Side-chain substitutions in an antibody against an archaeal winged helix protein

A surface that mixes charged and nonpolar groups poses a chemical problem: a binder must cover the greasy parts while giving partners to any polar groups it buries. The target here, a winged helix-turn-helix transcriptional regulator from Archaea, offered such a surface across its helices, strands and loops. All structures and outcomes were computed predictions, untested by experiment.

Target sequence: MSSFSGLPKFVTSSEVRRKLLGHLAKEAMTPTELASIEKKHISHVSRALAELKAQGLVEPVFAQSREKYYRATHHGLSLYQSVLNSPK

Starting antibody Fv: VH: DVQLKQSGSSLVQPSQSLSVTCTVSGFSLTDFSVHWVRQSPGKGLEWLGVILTRGNVFYNAAFISRLSITKDNSKSQVFFKMNSLQARDTAIYYCARPLGNIPGPASMKYWGQGTSVTVSS VL: DIQVTQTPSSLSASLGGKVTITCKTSQDVDHFLAWYQHKPGKGPRLLIHYTSNLAPGIPSRFSGSGSGRDYSFSISNLEPEDIATYYCLQYRSGSTFGGGTKLEIK

Folding the sequences together gives this model.
Amino acid sequence: MSSFSGLPKFVTSSEVRRKLLGHLAKEAMTPTELASIEKKHISHVSRALAELKAQGLVEPVFAQSREKYYRATHHGLSLYQSVLNSPK
Amino acid sequence: DVQLKQSGSSLVQPSQSLSVTCTVSGFSLTDFSVHWVRQSPGKGLEWLGVILTRGNVFYNAAFISRLSITKDNSKSQVFFKMNSLQARDTAIYYCARPLGNIPGPASMKYWGQGTSVTVSS
Amino acid sequence: DIQVTQTPSSLSASLGGKVTITCKTSQDVDHFLAWYQHKPGKGPRLLIHYTSNLAPGIPSRFSGSGSGRDYSFSISNLEPEDIATYYCLQYRSGSTFGGGTKLEIK
């Protein structure tokens, strides 16, 4: 964490934000799936997704499904990779 | 080694269904999505759909009414079924897996050998 | 759905030369664009993913660039093995191939 400022801290300072971004960097998922994986209430997941989306790190997927899927944006992927490669 | 091996049929009568099984090795279906693509003389490459690691499926809108993709993780098999085939559905059908070391949704890197399907007129 | 328009549909070039192919998308694809080589009797071969990243084992004479809704792909120092049809693929939302470009080398 000491090698980052601003947006990296935004991600690393919240376990929920960091883990959700990590999942969405790998594959598109719904809030329900994320809540199940992380064993969190859906309201907590929805709030974290809104925070990540507001920073341009995740986005809804353009799809014909009833459930809204999310995935990492270009910026979100780059930031997550940066976080993975930094000293802790 | 990553491999995708396809079974399937080669001659289908109009209005019948196509079924193709894609058996994978060298990776787990719980770790990677599998896409389906066809190559036809008239349209080149067309993306048909994807089954995600958790089993959810996205289809190309043009095919959603007649296409079903499912899988059995324990058998390392993905099942492709398309109904109501017509002559324009004559094509080579492929299953494919994304490149694994690229962050985020990746384009398809590993391909099955293809299943040639002819729909008789 | 995101529509993709690839131009040109065919082209002819000399060995050692350079060609450029473009794809325009109906919506911003946020750099989620790949380029494929396809030869008869073989599966497609991934050349470039994420706009400009060479796939493993692909020589640097293949290149890609672009952003938003406008993307380009180039082959320099053309070799006989480059005779193929080339496709772009957007993968931001679902996936959509371009119409393809047949490359002939004279």
């Amino acid at each position: 964490m000491s090698s980052f400022s601003g947006l990296p801290k935004f991600v690393t300072s919240s376990e929920v934000r960091r883990k959700l971004l990590g999942h969405l960097a790998k594959e598109a998922m719904t809030p329900t799936e994320l809540a199940s994986i992380e064993k969190k209430h859906i309201s907590h997941v929805s709030r974290a997704l809104a925070e990540l989306k507001a920073q341009g790190l995740v986005e809804p997927v353009f799809a014909q499904s009833r459930e809204k899927y999310y995935r990492a944006t270009h910026h979100g992927l780059s930031l997550y990779q940066s976080v993975l490669n930094s000293p802790k | 080694d990553v491999q995708l091996k396809q079974s399937g049929s080669s001659l289908v009568q109009p209005s019948q269904s196509l079924s193709v099984t894609c058996t994978v090795s060298g990776f787990s279906l719980t770790d990677f999505s599998v896409h389906w693509v066809r190559q036809s003389p008239g349209k080149g490459l067309e993306w048909l759909g994807v089954i995600l690691t958790r089993g959810n499926v996205f289809y190309n809108a043009a095919f959603i009414s007649r296409l079903s993709i499912t899988k059995d993780n324990s058998k390392s098999q993905v099942f492709f079924k398309m109904n109501s085939l017509q002559a324009r559905d004559t094509a080579i059908y492929y299953c494919a897996r994304p490149l694994g070391n690229i962050p985020g949704p990746a384009s398809m890197k590993y391909w099955g050998q293809g299943t040639s399907v002819t729909v008789s007129s | 759905d995101i529509q993709v328009t690839q131009t040109p549909s065919s082209l002819s070039a000399s060995l050692g030369g350079k060609v450029t192919i473009t794809c325009k998308t109906s919506q911003d694809v946020d750099h989620f664009l790949a380029w494929y080589q396809h030869k008869p009797g073989k599966g497609p071969r991934l050349l470039i993913h994420y706009t400009s990243n060479l796939a493993p084992g692909i020589p640097s004479r293949f290149s890609g660039s672009g952003s938003g809704r406008d993307y380009s792909f180039s082959i320099s120092n053309l070799e006989p093995e480059d005779i193929a049809t080339y496709y772009c693929l957007q993968y931001r939302s679902g996936s959509t191939f371009g119409g393809g470009t047949k490359l002939e080398i004279k």

Antibody residues are marked HC (heavy chain) or LC (light chain), and unmarked residues belong to the target. Numbering is sequential along each chain. Each trial modified the parent, the best design up to that point, and was compared with it.

1. The first trial put alanine in place of HC Ser33, asparagine in place of HC Gly104 and tyrosine in place of LC Phe32. The serine had grazed Glu27, the glycine had hydrogen-bonded backbone to backbone with Ala25, and the phenylalanine had rested against Arg71, Thr73 and Leu77. Incorporating these was predicted to leave affinity about level, and the parent stayed. LC Tyr32 bonded to Glu59 and the His74 backbone, perhaps offsetting losses that included the Ala25 bond.

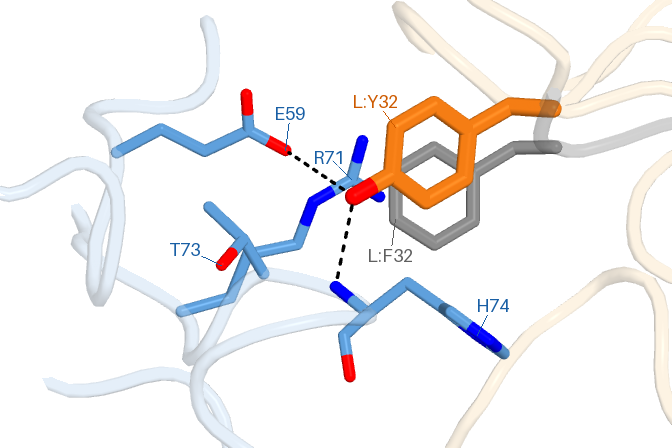
Tyrosine (orange) in place of LC Phe32 (gray, overlaid on the new pose), with target Glu59, Arg71, Thr73 and His74 in blue. Each close-up shows one of several predicted models, with close polar atoms joined by dashes; the text goes by what most predictions agree on, which may be fewer bonds.

2. Glycine went in place of HC Leu52, which had packed against Glu27. The predicted binding outlook was negative, and the substitution was dropped. Glycine scarcely reached Glu27, suggesting that this position needed a side chain to cover the glutamate's carbon stem.

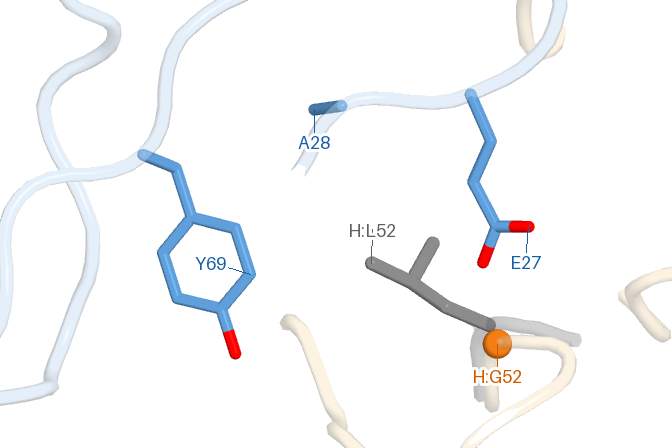
Glycine in place of HC Leu52, with Glu27, Ala28 and Tyr69.

3. Isoleucine was put in place of HC Pro103, which had lain against Leu77. Engineered into the parent, it tightened modelled binding and was carried forward. Isoleucine packed against Gln81, and LC Tyr91 gained a backbone hydrogen bond to Arg71. The branched side chain probably reached farther along the target helix than the proline ring could.

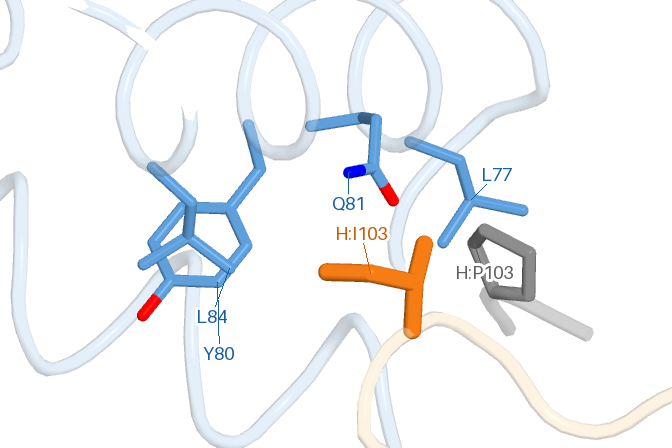
Isoleucine in place of HC Pro103, with Leu77, Tyr80, Gln81 and Leu84.

4. Serine was tried in place of HC Phe58, whose ring had contacted Ala63 and Tyr69. Incorporating it was predicted to reduce affinity sharply, so the parent stayed. No reliable binding arrangement emerged. A small polar side chain presumably could not supply the ring's packing surface.

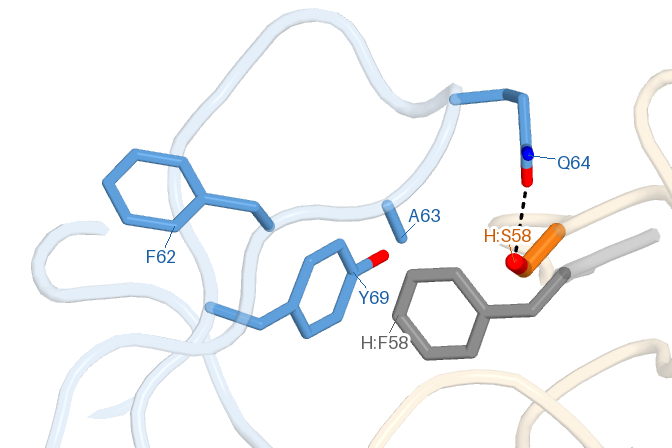
Serine in place of HC Phe58, with Phe62, Ala63, Gln64 and Tyr69.

5. This trial combined serine in place of HC Tyr59 with leucine in place of LC Asp30. The tyrosine's backbone had bonded to Gln64. The aspartate, though near the like-charged Glu59, had packed against His74 and bonded to its backbone. The computed outlook was strongly negative, and neither was kept. The Gln64 bond survived, but leucine lost hold of His74, and HC Ile64 left Gln64. Leucine's inability to hydrogen-bond through its side chain may have contributed.

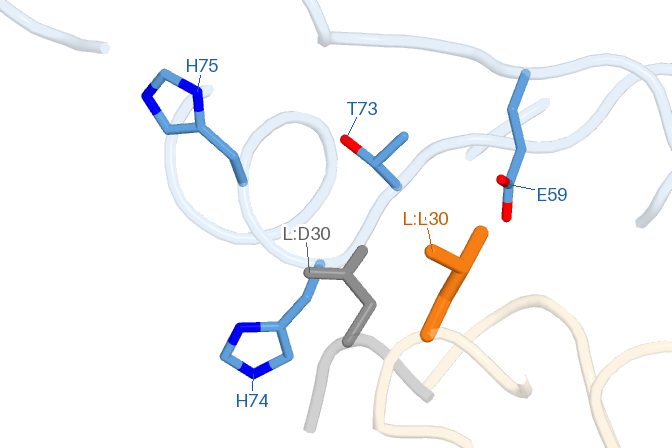
Leucine in place of LC Asp30, with Glu59, Thr73 and His74.

6. Lysine went in place of HC Arg54, valine in place of HC Ile103 and serine in place of LC Asp30. The arginine had paired with Glu33 and touched Ile37, the isoleucine had met Gln81, and the aspartate had held His74. Together they greatly loosened modelled binding and were discarded. The complex could not be placed with confidence. Each side chain was smaller than before, but their effects could not be separated.

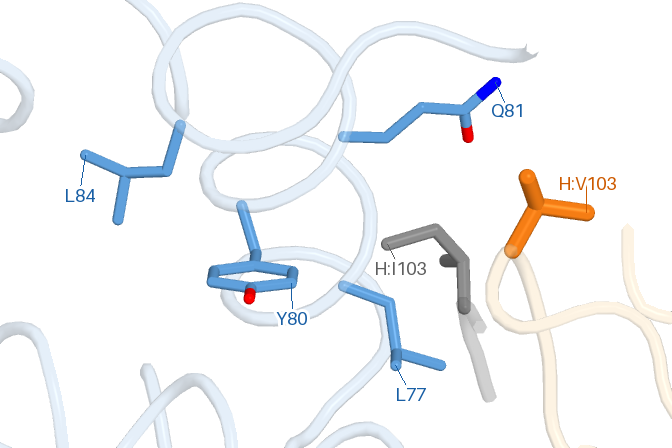
Valine in place of HC Ile103, with Leu77, Gln81 and Leu84.

7. Asparagine alone was put in place of LC Asp30, the residue bonded to the His74 backbone near Glu59. Incorporating it was predicted to reduce affinity, and aspartate stayed. Asparagine still touched His74 but lost the hydrogen bond, while LC His31 and LC Tyr50 lost packing on His74 and Leu77 respectively. A charged acceptor was apparently worth more here than relief from repulsion.

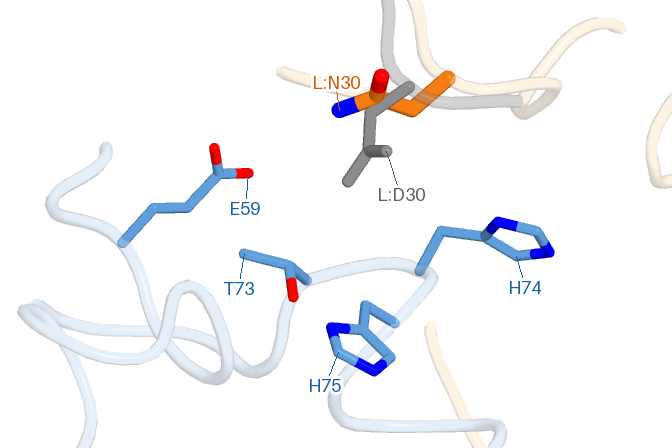
Asparagine in place of LC Asp30, with Glu59, Thr73 and His74.

8. Phenylalanine went in place of HC Leu52, which had covered Glu27, and glycine in place of HC Ser107, which had made no lasting contact. The predicted outlook was positive, and both were carried forward. The ring reached Tyr69 as well as Glu27, although HC Phe58 left Tyr69 and HC Arg54 lost its salt bridge to Glu33. Glycine made no steady contact but might have helped its loop adjust, so either substitution could have been responsible.

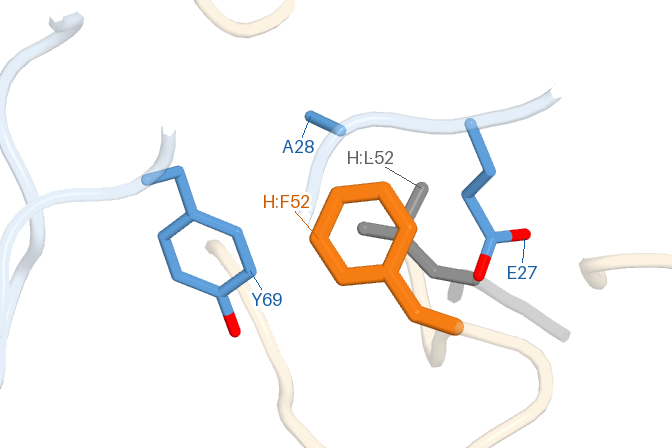
Phenylalanine in place of HC Leu52, with Glu27, Ala28 and Tyr69.

9. Tyrosine was put in place of both HC Ser33, at the edge of Glu27, and HC Phe52, against Glu27 and Tyr69, with leucine in place of LC Phe32, against Leu77. Engineered into the parent, these loosened modelled binding severely and were dropped. HC Tyr33 only brushed Lys26 and Glu27, HC Tyr52 missed Tyr69, and LC Leu32 gave up Leu77. Poorer packing in both chains was a plausible cause.

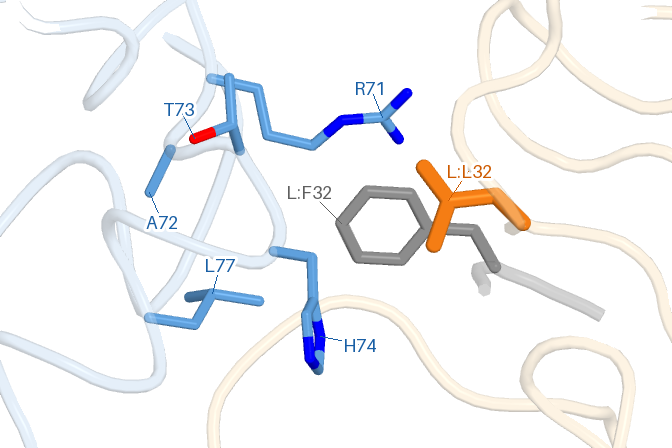
Leucine in place of LC Phe32, with Arg71, Thr73 and Leu77.

10. Next came tyrosine in place of HC Phe52, glutamine in place of HC Tyr59 and arginine in place of LC His31. The old residues had contacted, in order, Glu27 and Tyr69, Gln64, and His74. Incorporating the set was predicted to reduce affinity, and the parent stayed. All those contacts persisted, leaving the decline unexplained.

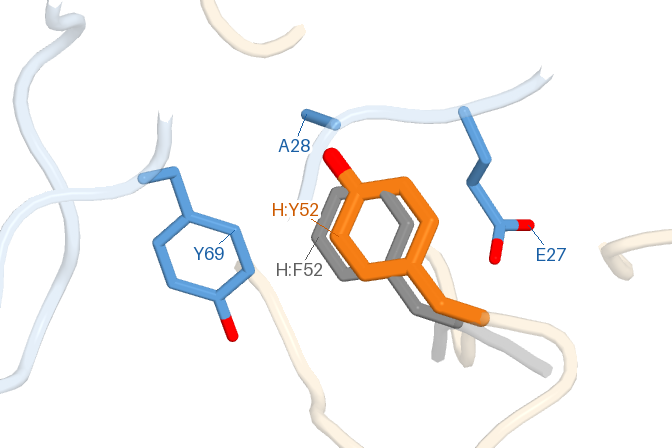
Tyrosine in place of HC Phe52, with Glu27, Ala28 and Tyr69.

11. Phenylalanine went in place of HC Tyr59, backbone-bonded to Gln64, and tyrosine in place of LC Phe32, which had covered Leu77. The computed outlook was strongly negative, and neither was kept. The Gln64 bond held, while LC Tyr32 traded Leu77 for packing on Arg71 and a bond to the Ala72 backbone. The same tyrosine had been tolerated in the first trial, so this trade alone did not readily explain the drop.

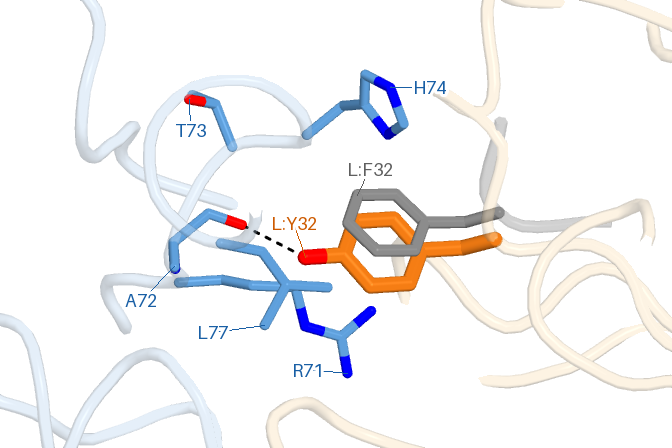
Tyrosine in place of LC Phe32, with Arg71, Ala72 and Leu77.

12. This trial put tyrosine in place of LC His31, arginine in place of LC Tyr50 and tryptophan in place of LC Arg92. Position 31 had touched His74, position 50 had bonded to His74 and packed against it and Leu77, and position 92 had formed a salt bridge with Glu59 and a backbone bond to Arg71. Together they tightened modelled binding and were carried forward. LC Tyr31 retained His74, and LC Arg50 retained only Leu77. Tryptophan kept the backbone bond and spread across Glu59, Val61, Arg71 and Thr73, while LC Ser93 bonded to the Val61 backbone and HC Phe52 reached Phe62. Broad packing may have outweighed the lost salt bridge, though no substitution was tested alone.

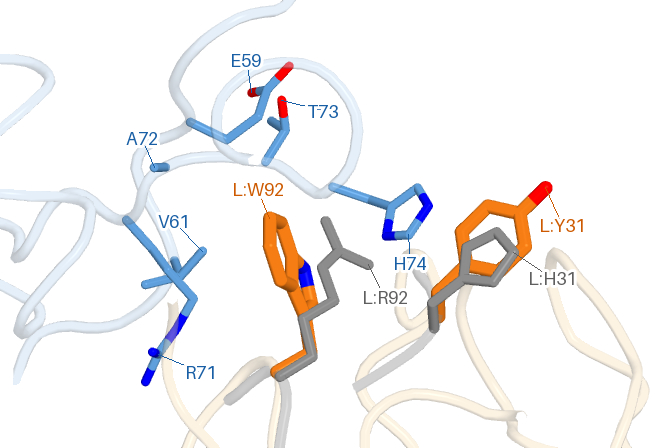
Tryptophan in place of LC Arg92 and tyrosine in place of LC His31, with Glu59, Val61, Arg71, Thr73 and His74.

13. Glutamine went in place of HC Tyr59, glycine in place of HC Pro105 and valine in place of LC Phe32. The tyrosine had bonded to Gln64, the proline had skimmed Ala25, Arg71 and Leu77, and the phenylalanine had packed against Arg71 and Leu77. Incorporating these was predicted to reduce affinity greatly, so the parent stayed. Both HC positions lost steady contact, and valine only grazed Arg71. The losses probably added up.

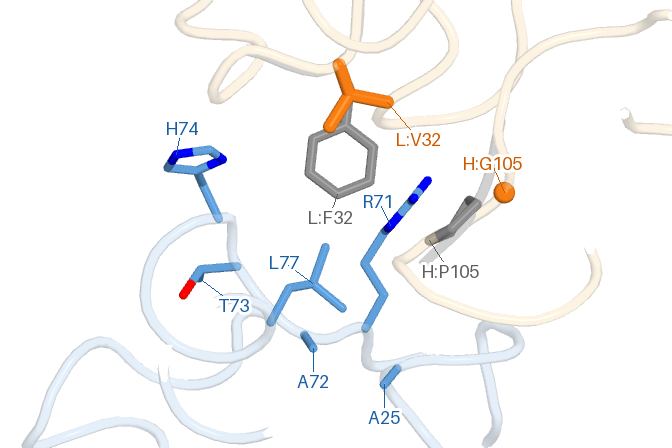
Valine in place of LC Phe32 and glycine in place of HC Pro105, with Ala25, Arg71 and Leu77.

14. Leucine was put back in place of HC Phe52, which had spanned Glu27, Phe62 and Tyr69. The predicted outlook was neutral, and phenylalanine stayed. Leucine met only Glu27, but HC Phe58 returned to Tyr69, perhaps compensating. A ring at HC position 52 thus seemed dispensable in this parent.

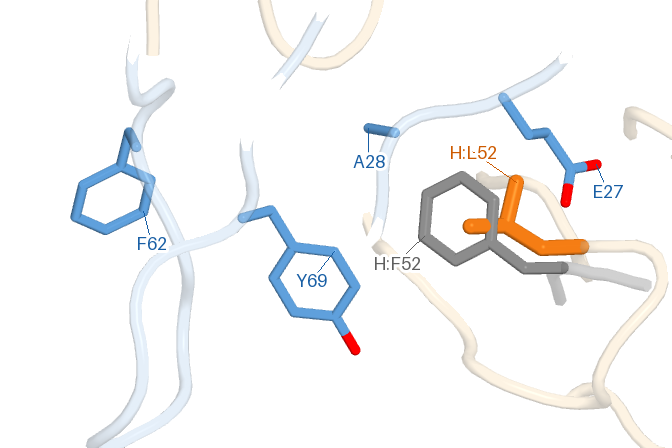
Leucine in place of HC Phe52, with Glu27, Phe62 and Tyr69.

15. Aspartate went in place of LC Phe32, against Arg71 and Leu77, and valine in place of LC Trp92, across Glu59, Val61, Arg71 and Thr73. Engineered into the parent, they loosened modelled binding drastically and were discarded. LC Asp32 and LC Asp30 both formed salt bridges with Arg71, but valine packed against Arg71 alone, without the backbone bond, and HC contacts with Gln64 were lost. Ion pairs apparently could not replace the aromatic coverage.

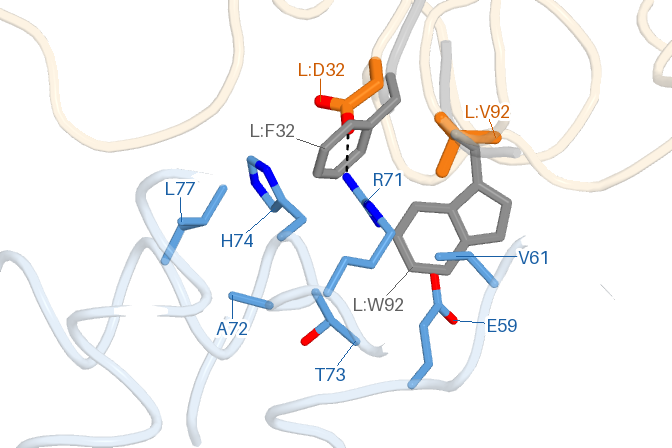
Valine in place of LC Trp92 and aspartate in place of LC Phe32, with Glu59, Val61, Arg71 and Leu77.

16. Histidine was tried in place of HC Phe58, which by then lay against Phe62 and Gln64. Incorporating it was predicted to make little difference to affinity, and the parent stayed. Histidine kept the Phe62 contact, suggesting that a flat ring, even a polar one, could serve where serine had not.

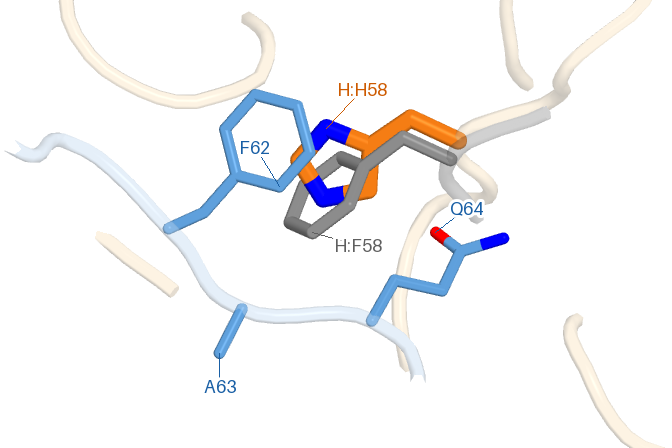
Histidine in place of HC Phe58, with Phe62, Ala63 and Gln64.

The best design came from trial 12 and carried HC Phe52, HC Ile103, HC Gly107, LC Tyr31, LC Arg50 and LC Trp92. It was predicted to bind far better than the starting antibody, with a confidently modelled interface.

Final sequence: VH: DVQLKQSGSSLVQPSQSLSVTCTVSGFSLTDFSVHWVRQSPGKGLEWLGVIFTRGNVFYNAAFISRLSITKDNSKSQVFFKMNSLQARDTAIYYCARPLGNIIGPAGMKYWGQGTSVTVSS VL: DIQVTQTPSSLSASLGGKVTITCKTSQDVDYFLAWYQHKPGKGPRLLIHRTSNLAPGIPSRFSGSGSGRDYSFSISNLEPEDIATYYCLQYWSGSTFGGGTKLEIK

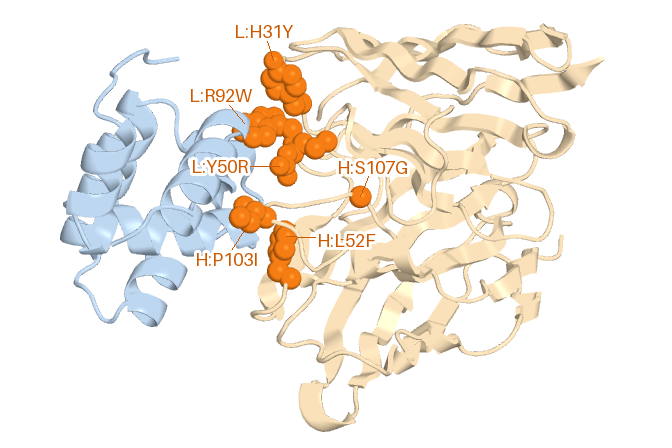
The final complex, with the target pale blue, the antibody pale orange and substituted side chains as orange spheres.

For this target, the predictions favored broad packing secured by well-placed polar groups. Single substitutions supported leucine or phenylalanine at HC 52 over Glu27, a ring at HC 58 beside Phe62, isoleucine at HC 103 against Gln81, and aspartate at LC 30 for the His74 backbone. Combined substitutions pointed less firmly to tryptophan at LC 92 over Val61 and Arg71, and phenylalanine at LC 32 over Arg71 and Leu77. The final model also held Glu27 through HC Thr53, Glu33 through HC Arg54 and HC Asn56, and Ala25 and Gln64 through the backbones of HC Gly104 and HC Tyr59. Every set that replaced that tyrosine fared worse, though it was never changed alone. The predictions argued against cutting packing side chains down to very small ones, neutralizing LC Asp30, or giving up aromatic surface for a salt bridge.